# Substitutions in a minibinder against the RepA N-terminus

The target is the N-terminus of replication initiator protein A (RepA) from Thermoactinomycetaceae.

Target sequence: MESKTIHPNDKAEAMASENYEIYKREVIRLVFPRIFRESNEANTKAKLATGAKKVGRLPEIRDVVAFYFYILSYVNGQAYRESGEPNEKYGACFVSYKRITEDLCMTKDRIKYLADVLEANGLIIRSVHYYEGAKRYKLYYPSWSPRVSDDGYLVNPDGEKIIPDQAVYLPRRD

Starting binder: QGLYLMSSFYFEVPGATSEEEVARLFAELVPDSDEFEVEKGKDGYFAVYIDADDADDIDEEELVRRLSQ

The predicted pose of the binder on its target:
């Protein structure tokens, strides 16, 4: 493999490689466009409610796409540890704020905001604090193969749409 | 605020026996901090390495007082 160059245009060869991730096309085609529309609407409504006569440039939300695929790329696919015991981190992304801020060029506050947006929409199923000895960090459990409704909402195992609280799109105060 | 900066606190925790014990005590005092690491130093002292933004929200005197009980 080291002597073999994976050609960018050879999809069959790329799919046989170890360095790709599976994602559901509806996430890009339906879910994110709906998130963009709802974020724009929520922020427009909030600005007008302050007494503003005009709505200027709306806050950008599109970096949520970069963040989702970034955490997806770090999902632990090892179901069992070398010891044979179940891996507690299976299905989780455990990348530090230091790494994320450096790689995505965004602040910790921005990361927390984007994580809240993804969680409210079901693209992060949950996040938890995890201890490895005396070190605490955060695990994100992304939904990498979600069911998606025709109008761009994730659908939980019970068949219900996950409808986010529109307040999640508003700027964080703290 | 910068992208990411670390801060450290260095303090004595009477009665603590391990880094893990101190980490759990520290977590109770700063529940909103997602990431930190505790390291045992010499002579019963401990260091906590934490994100600078989280550190700015911590009252160090209150923290030392509570951990020293």
């Amino acid at each position: 493999m080291e002597s073999k160059t994976i050609h960018p245009n050879d999809k069959a060869e790329a799919m046989a490689s170890e360095n790709y991730e599976i994602y559901k096309r509806e996430v890009i085609r339906l879910v994110f466009p709906r998130i963009f529309r709802e974020s724009n609407e929520a922020n427009t409504k909030a600005k007008l409610a302050t007494g503003a006569k005009k709505v200027g440039r709306l806050p950008e939300i599109r970096d949520v796409v970069a963040f989702y695929f970034y955490i997806l790329s770090y999902v632990n696919g090892q179901a069992y540890r070398e010891s044979g015991e179940p891996n507690e981190k299976y299905g989780a992304c455990f990348v530090s704020y230091k790494r994320i801020t450096e790689d995505l060029c965004m602040t910790k506050d921005r990361i927390k905001y984007l994580a809240d947006v993804l969680e409210a929409n079901g693209l992060i199923i949950r996040s938890v604090h995890y201890y490895e000895g005396a070190k605490r960090y955060k695990l994100y459990y992304p939904s990498w193969s979600p069911r998606v409704s025709d109008d761009g909402y994730l659908v939980n195992p019970d068949g219900e749409k996950i409808i986010p609280d529109q307040a999640v799109y508003l700027p964080r105060r703290d | 605020q910068g992208l990411y900066l670390m801060s450290s606190f260095y303090f004595e925790v009477p009665g603590a026996t391990s880094e893990e014990e101190v980490a759990r005590l520290f977590a109770e005092l700063v529940p909103d901090s997602d990431e930190f690491e505790v390291e045992k130093g010499k002579d019963g002292y401990f260091a906590v390495y934490i994100d600078a933004d989280d550190a700015d929200d911590i009252d160090e005197e209150e923290l030392v007082r509570r951990l020293s009980q």

All structures and outcomes here are computed predictions, untested by experiment.

1. E35Q/E37Y is predicted to be very harmful relative to the starting binder, which remains the working design. The binder's loop residue Glu35 lies against target Ser96, Tyr97 and Tyr137 and hydrogen-bonds to the Tyr97 backbone, while Glu37, in binder strand 2, contacts target Lys135. The variant cannot be placed reliably on the target. Removing negative charge beside a lysine-rich surface may be the cause.

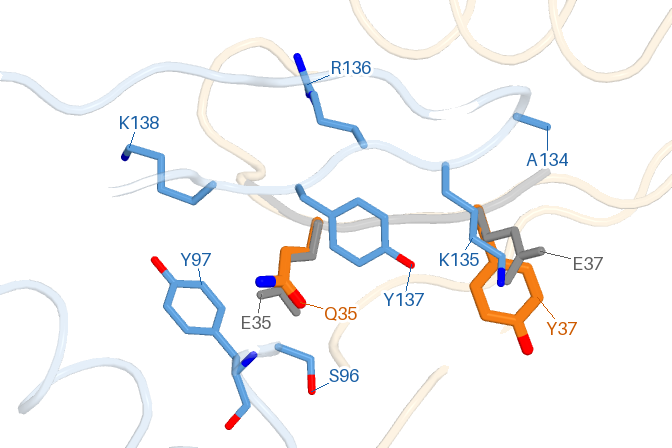
E35Q/E37Y is shown with target Ser96, Tyr97, Lys135 and Tyr137, with old side chains gray, new ones orange and target residues blue. These views use one predicted model apiece and draw its polar contacts as dashes; the description keeps to bonds found in a majority of the models.

2. For R24P/P31R/E37L, the predicted effect is strongly negative. Binder Arg24, in helix 1, originally rests on target Tyr131, and the binder's loop residue Pro31 grazes target His129 and Arg136. No dependable binding arrangement remains. Proline may distort the helix, but its effect cannot be separated from the charge changes at positions 31 and 37.

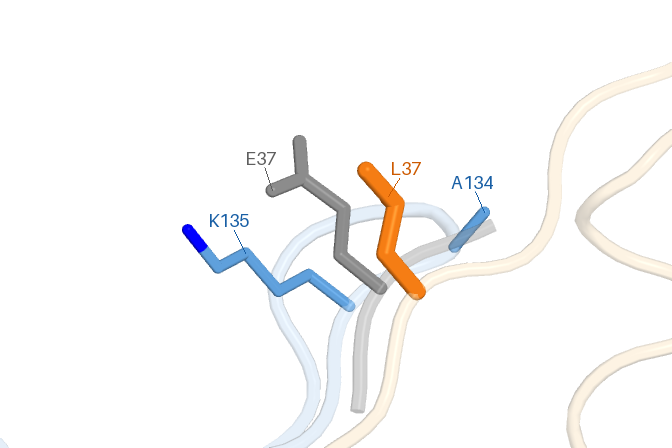
E37L is shown with target Ala134 and Lys135.

3. Y4H/E20D/D51P is predicted to do substantial harm. In the working design, the loop residue Tyr4 contacts target Tyr97, Lys98 and Thr101, Glu20 in helix 1 meets target Gly133, and Asp51 in strand 3 forms a salt bridge with target Lys108. The variant's placement is uncertain. Proline cannot supply that bridge and may also disturb the strand.

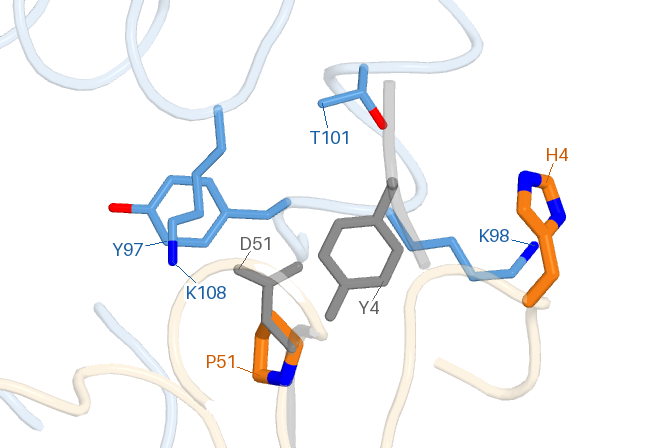
Y4H/D51P, overlaid on the earlier design's pose, appears with target Tyr97, Lys98, Thr101 and Lys108.

4. Y4M/E20Q/F36N has a large negative predicted effect. Binder Phe36, in strand 2, packs against target Arg136 and pairs with it through a backbone hydrogen bond. The variant yields no convincing complex. Asparagine has the same backbone groups but favors strands less, so it might loosen this pairing, although the other substitutions also alter contact residues.

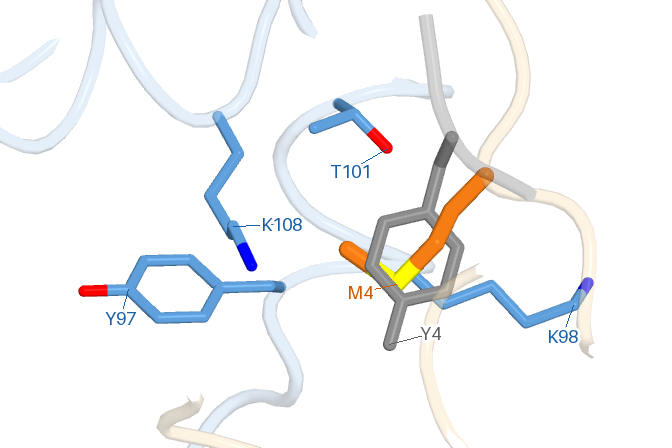
Y4M is shown with target Tyr97, Lys98 and Thr101.

5. Y4K/E37V is predicted to be harmful. Binder Val37 keeps the contact with target Lys135, but binder Lys4 finds no stable partner. Elsewhere, binder Leu3 loses target Met106, while binder Ala27 gains contact with target Arg136. Lost aromatic packing at position 4 is a plausible explanation, perhaps compounded by repulsion from target Lys98.

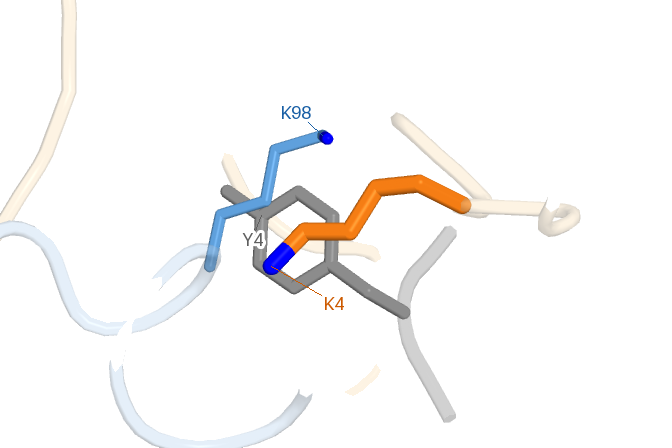
Y4K appears with target Lys98, with the old binder overlaid on the new pose.

6. With A23V/D34S, the predicted effect is sharply negative. Binder Ala23, in helix 1, sits against target Ala134. The binder's loop residue Asp34 hydrogen-bonds to target Tyr97 and His129 and forms a salt bridge with target Lys138. The variant has no well-defined position, possibly because serine lacks the charge and reach for that network, or because valine crowds the helix contact.

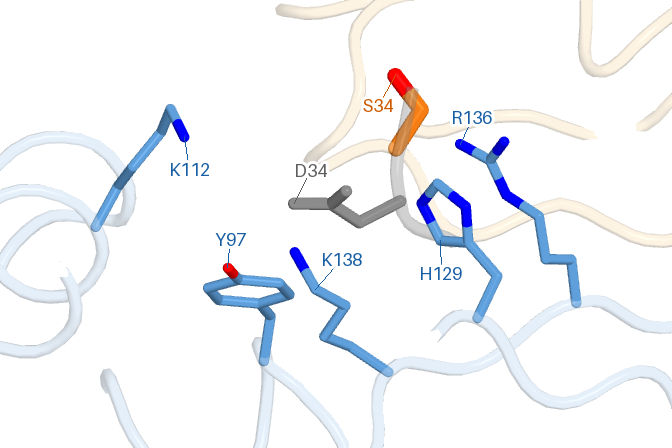
D34S is shown with target Tyr97, His129 and Lys138.

7. Y4K/E35S is predicted to be very harmful. It removes both the binder's Tyr4 ring and its Glu35 carboxylate, each of which engages target Tyr97, and leaves no trustworthy pose. Variant 5 retains a pose with Y4K, which suggests that shortening and neutralizing Glu35 adds to the damage.

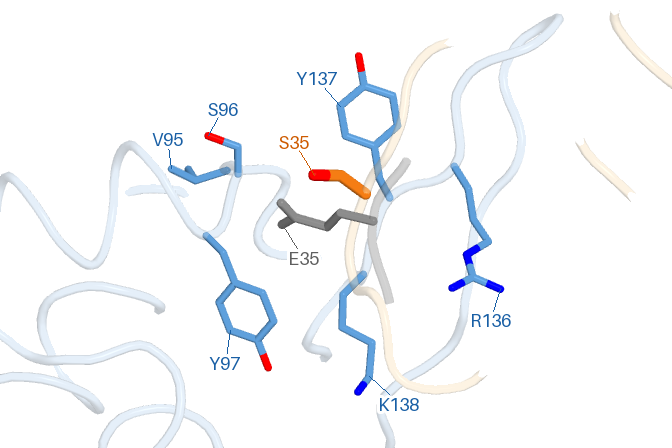
E35S is shown with target Ser96, Tyr97 and Tyr137.

8. The predicted effect of E20Y/E35S is strongly negative. A bulky ring replaces binder Glu20 beside target Gly133, and serine is probably too short to reach the target's Tyr97 backbone as Glu35 does. The complex again cannot be modelled reliably. This fits a need for Glu35, though it is never changed alone.

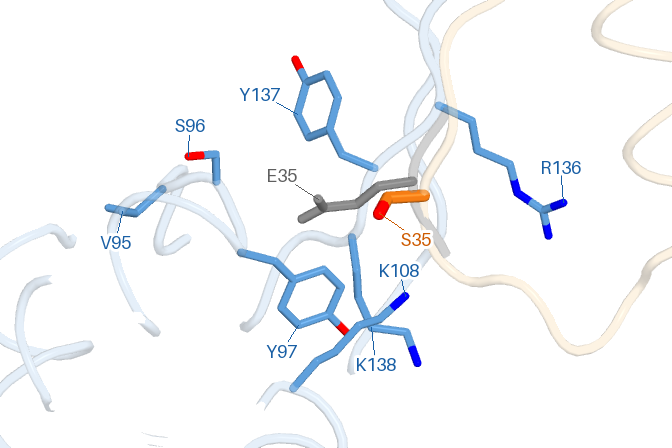
E35S appears with target Val95, Ser96, Tyr97 and Tyr137.

9. Y4Q/D34N is predicted to be highly harmful. The variant's contacts are too uncertain to read. Asparagine is about the size of binder Asp34 and can hydrogen-bond, but cannot form its salt bridge with target Lys138. Charge may therefore matter here, although losing binder Tyr4 could also contribute.

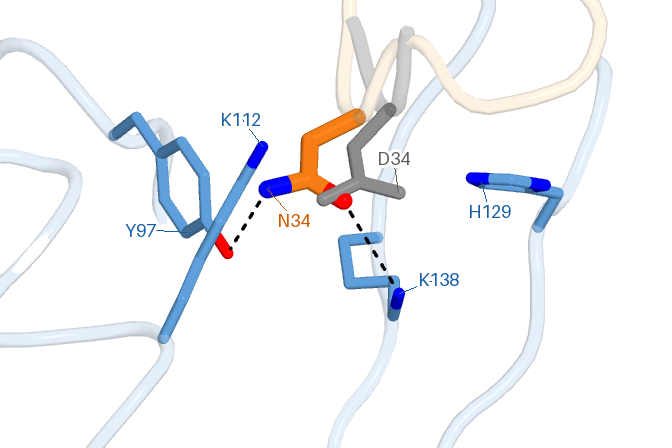
D34N is shown with target Tyr97, His129 and Lys138.

10. E19A/D53S is predicted to be helpful, and the variant becomes the working design. Position 19, in binder helix 1, only brushes target Ala134 before and after. In binder helix 2, Asp53 has no lasting contact, whereas Ser53 hydrogen-bonds to target Lys108. Binder Ala27 also gains packing against target Arg136, while binder Ser33 loses its backbone hydrogen bond to that arginine. The new bond to lysine may explain the gain, but neither substitution is tested alone.

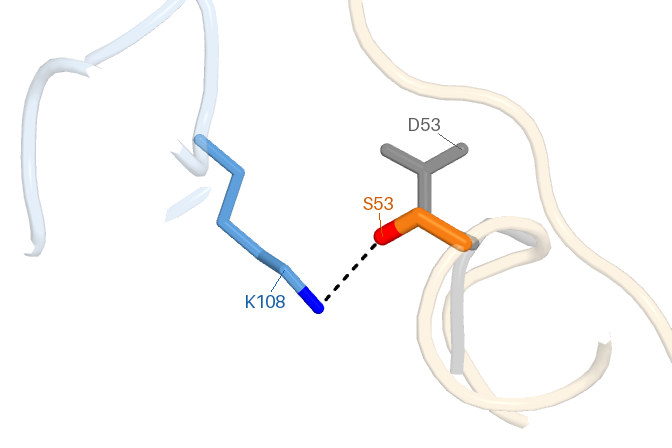
D53S is shown with target Lys108.

11. For A27V/P31Y/D32N, the predicted effect is large and negative. Val27, in binder helix 1, keeps the contact with target Arg136 and adds target Tyr131, which binder Arg24 loses. In the binder's loop, Tyr31 skims target Arg136 as proline did, Asn32 loses aspartate's faint contact with target Lys112, and Ser33 regains its backbone bond. Valine may displace Arg24, but these modest changes do not readily explain so large a decline.

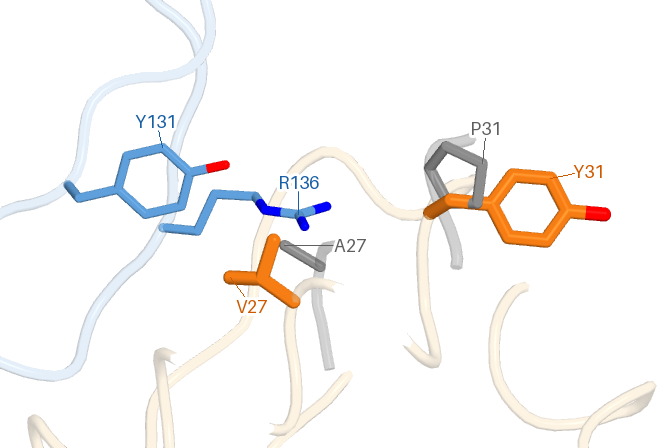
A27V/P31Y is shown with target Tyr131 and Arg136.

12. A27G/D51E/I58V has a positive predicted effect, and all three substitutions enter the working design. Where binder Ala27 packed against target Arg136, Gly27 makes a backbone hydrogen bond to it, as do binder Val30 and Ser33. Binder Arg24 gains a hydrogen bond to the backbone of target Gly133. Binder Glu51 preserves the salt bridge with target Lys108, and binder loop position 58 still has no steady partner. Removing alanine's methyl group plausibly lets the target's arginine approach the binder backbone, though A27G is not isolated.

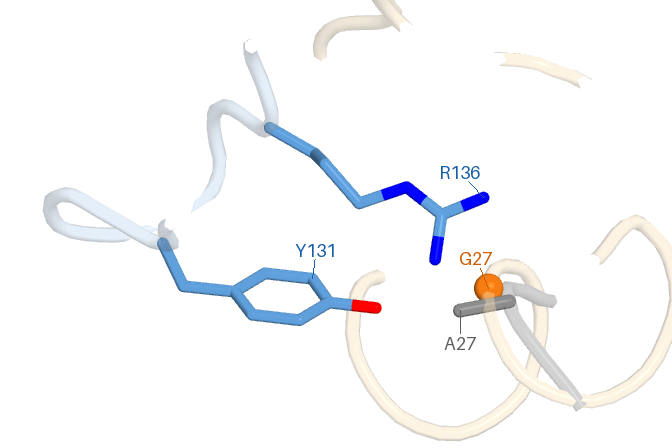
A27G is shown with target Tyr131 and Arg136.

13. S33D/V38R is predicted to be severely harmful. Both original binder residues use their backbones: Ser33 bonds to target Arg136, and Val38, in strand 2, pairs with target Ala134. No reliable complex emerges. Losing a strand-favoring valine or adding charge to the loop might shift that backbone, but the contacts do not settle the cause.

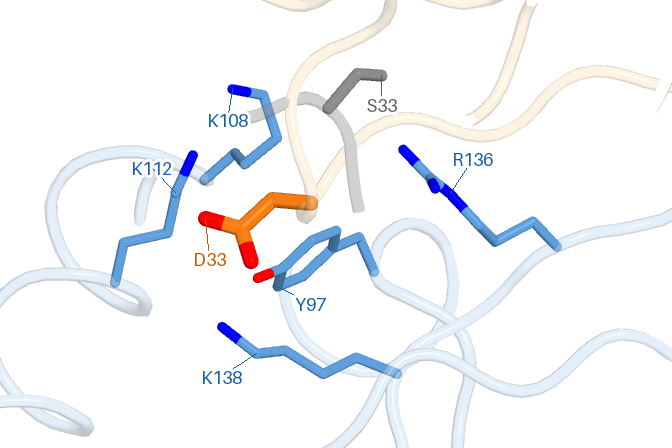
S33D, overlaid on the earlier design's pose, appears with target Tyr97, Lys112, Arg136 and Lys138.

14. With S33I/V64N, the predicted effect is positive, and the working design takes both substitutions. Binder Ile33 keeps the backbone hydrogen bond to target Arg136, so that bond does not need serine's hydroxyl. Position 64, in binder helix 3, has no persistent target contact before or after. Binder Leu3 loses its packing against target Thr101, Cys105 and Met106. The contacts do not explain this improvement.

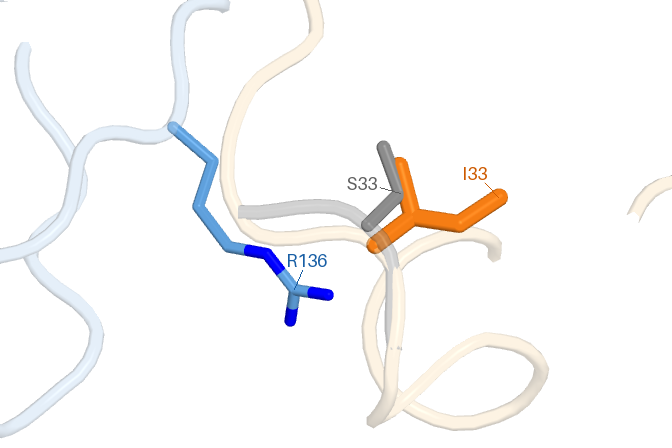
S33I is shown with target Arg136.

15. G27D/D34E/S53R is predicted to do major harm. The substitutions affect the binder's links to target Arg136, Lys138 and Lys108, respectively, and the variant cannot be positioned with confidence. Aspartate may crowd the space glycine leaves, glutamate may be too long for the binder's Asp34 network despite keeping its charge, and arginine may repel target Lys108.

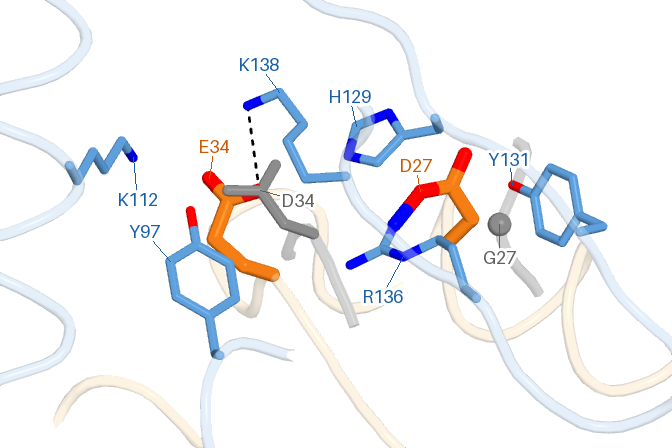
G27D/D34E is shown with target Tyr97, His129, Tyr131, Arg136 and Lys138.

16. L3A/A19M/G27I has a strongly negative predicted effect. In the working design, Leu3 only grazes target Thr101, Met106 and Thr107, and binder Ala19 scarcely reaches target Ala134. The variant has no credible pose. Since those contacts are faint, the likelier cause is isoleucine at binder position 27 obstructing target Arg136.

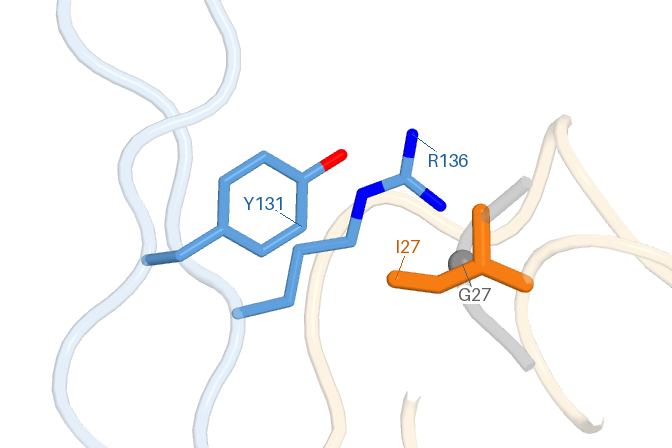
G27I is shown with target Tyr131 and Arg136.

The best design is variant 14, which carries E19A/A27G/S33I/D51E/D53S/I58V/V64N. Its interface is modelled with confidence and is predicted to be far better than the starting one.

Final sequence: QGLYLMSSFYFEVPGATSAEEVARLFGELVPDIDEFEVEKGKDGYFAVYIEASDADDVDEEELNRRLSQ

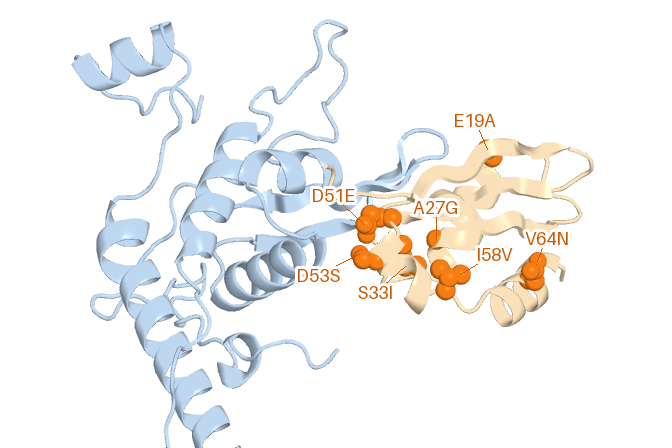
The whole final complex is shown with the target pale blue, the binder pale orange and the side chains that differ from the start as orange spheres.

The predictions favor an acidic binder loop followed by a strand that pairs with the target's backbone, although every side-chain preference here is inferred from combined substitutions. In the loop, they favor Asp34 for target Tyr97, His129 and Lys138, and Glu35 for target Ser96, Tyr97 and Tyr137. In the strand, they favor Phe36 and Val38 opposite target Arg136 and Ala134, with binder Glu37 beside target Lys135.

Target Arg136 appears to want access to the binder backbone at positions 27, 30 and 33, with glycine preferred at 27 and isoleucine accepted at 33. Target Lys108 is suited by acids at binder positions 51 and 54 and serine at 53. The favored packing comes from the binder's aromatic Tyr4 against target Tyr97 and Lys98, and from binder Glu20, Ala23 and Arg24 along target Tyr131, Gly133 and Ala134. The predictions argue against neutralizing or resizing binder Asp34 and Glu35, replacing Tyr4, adding bulk at 27, putting proline in the contacting helix or strands, and placing positive charges beside the target's lysines.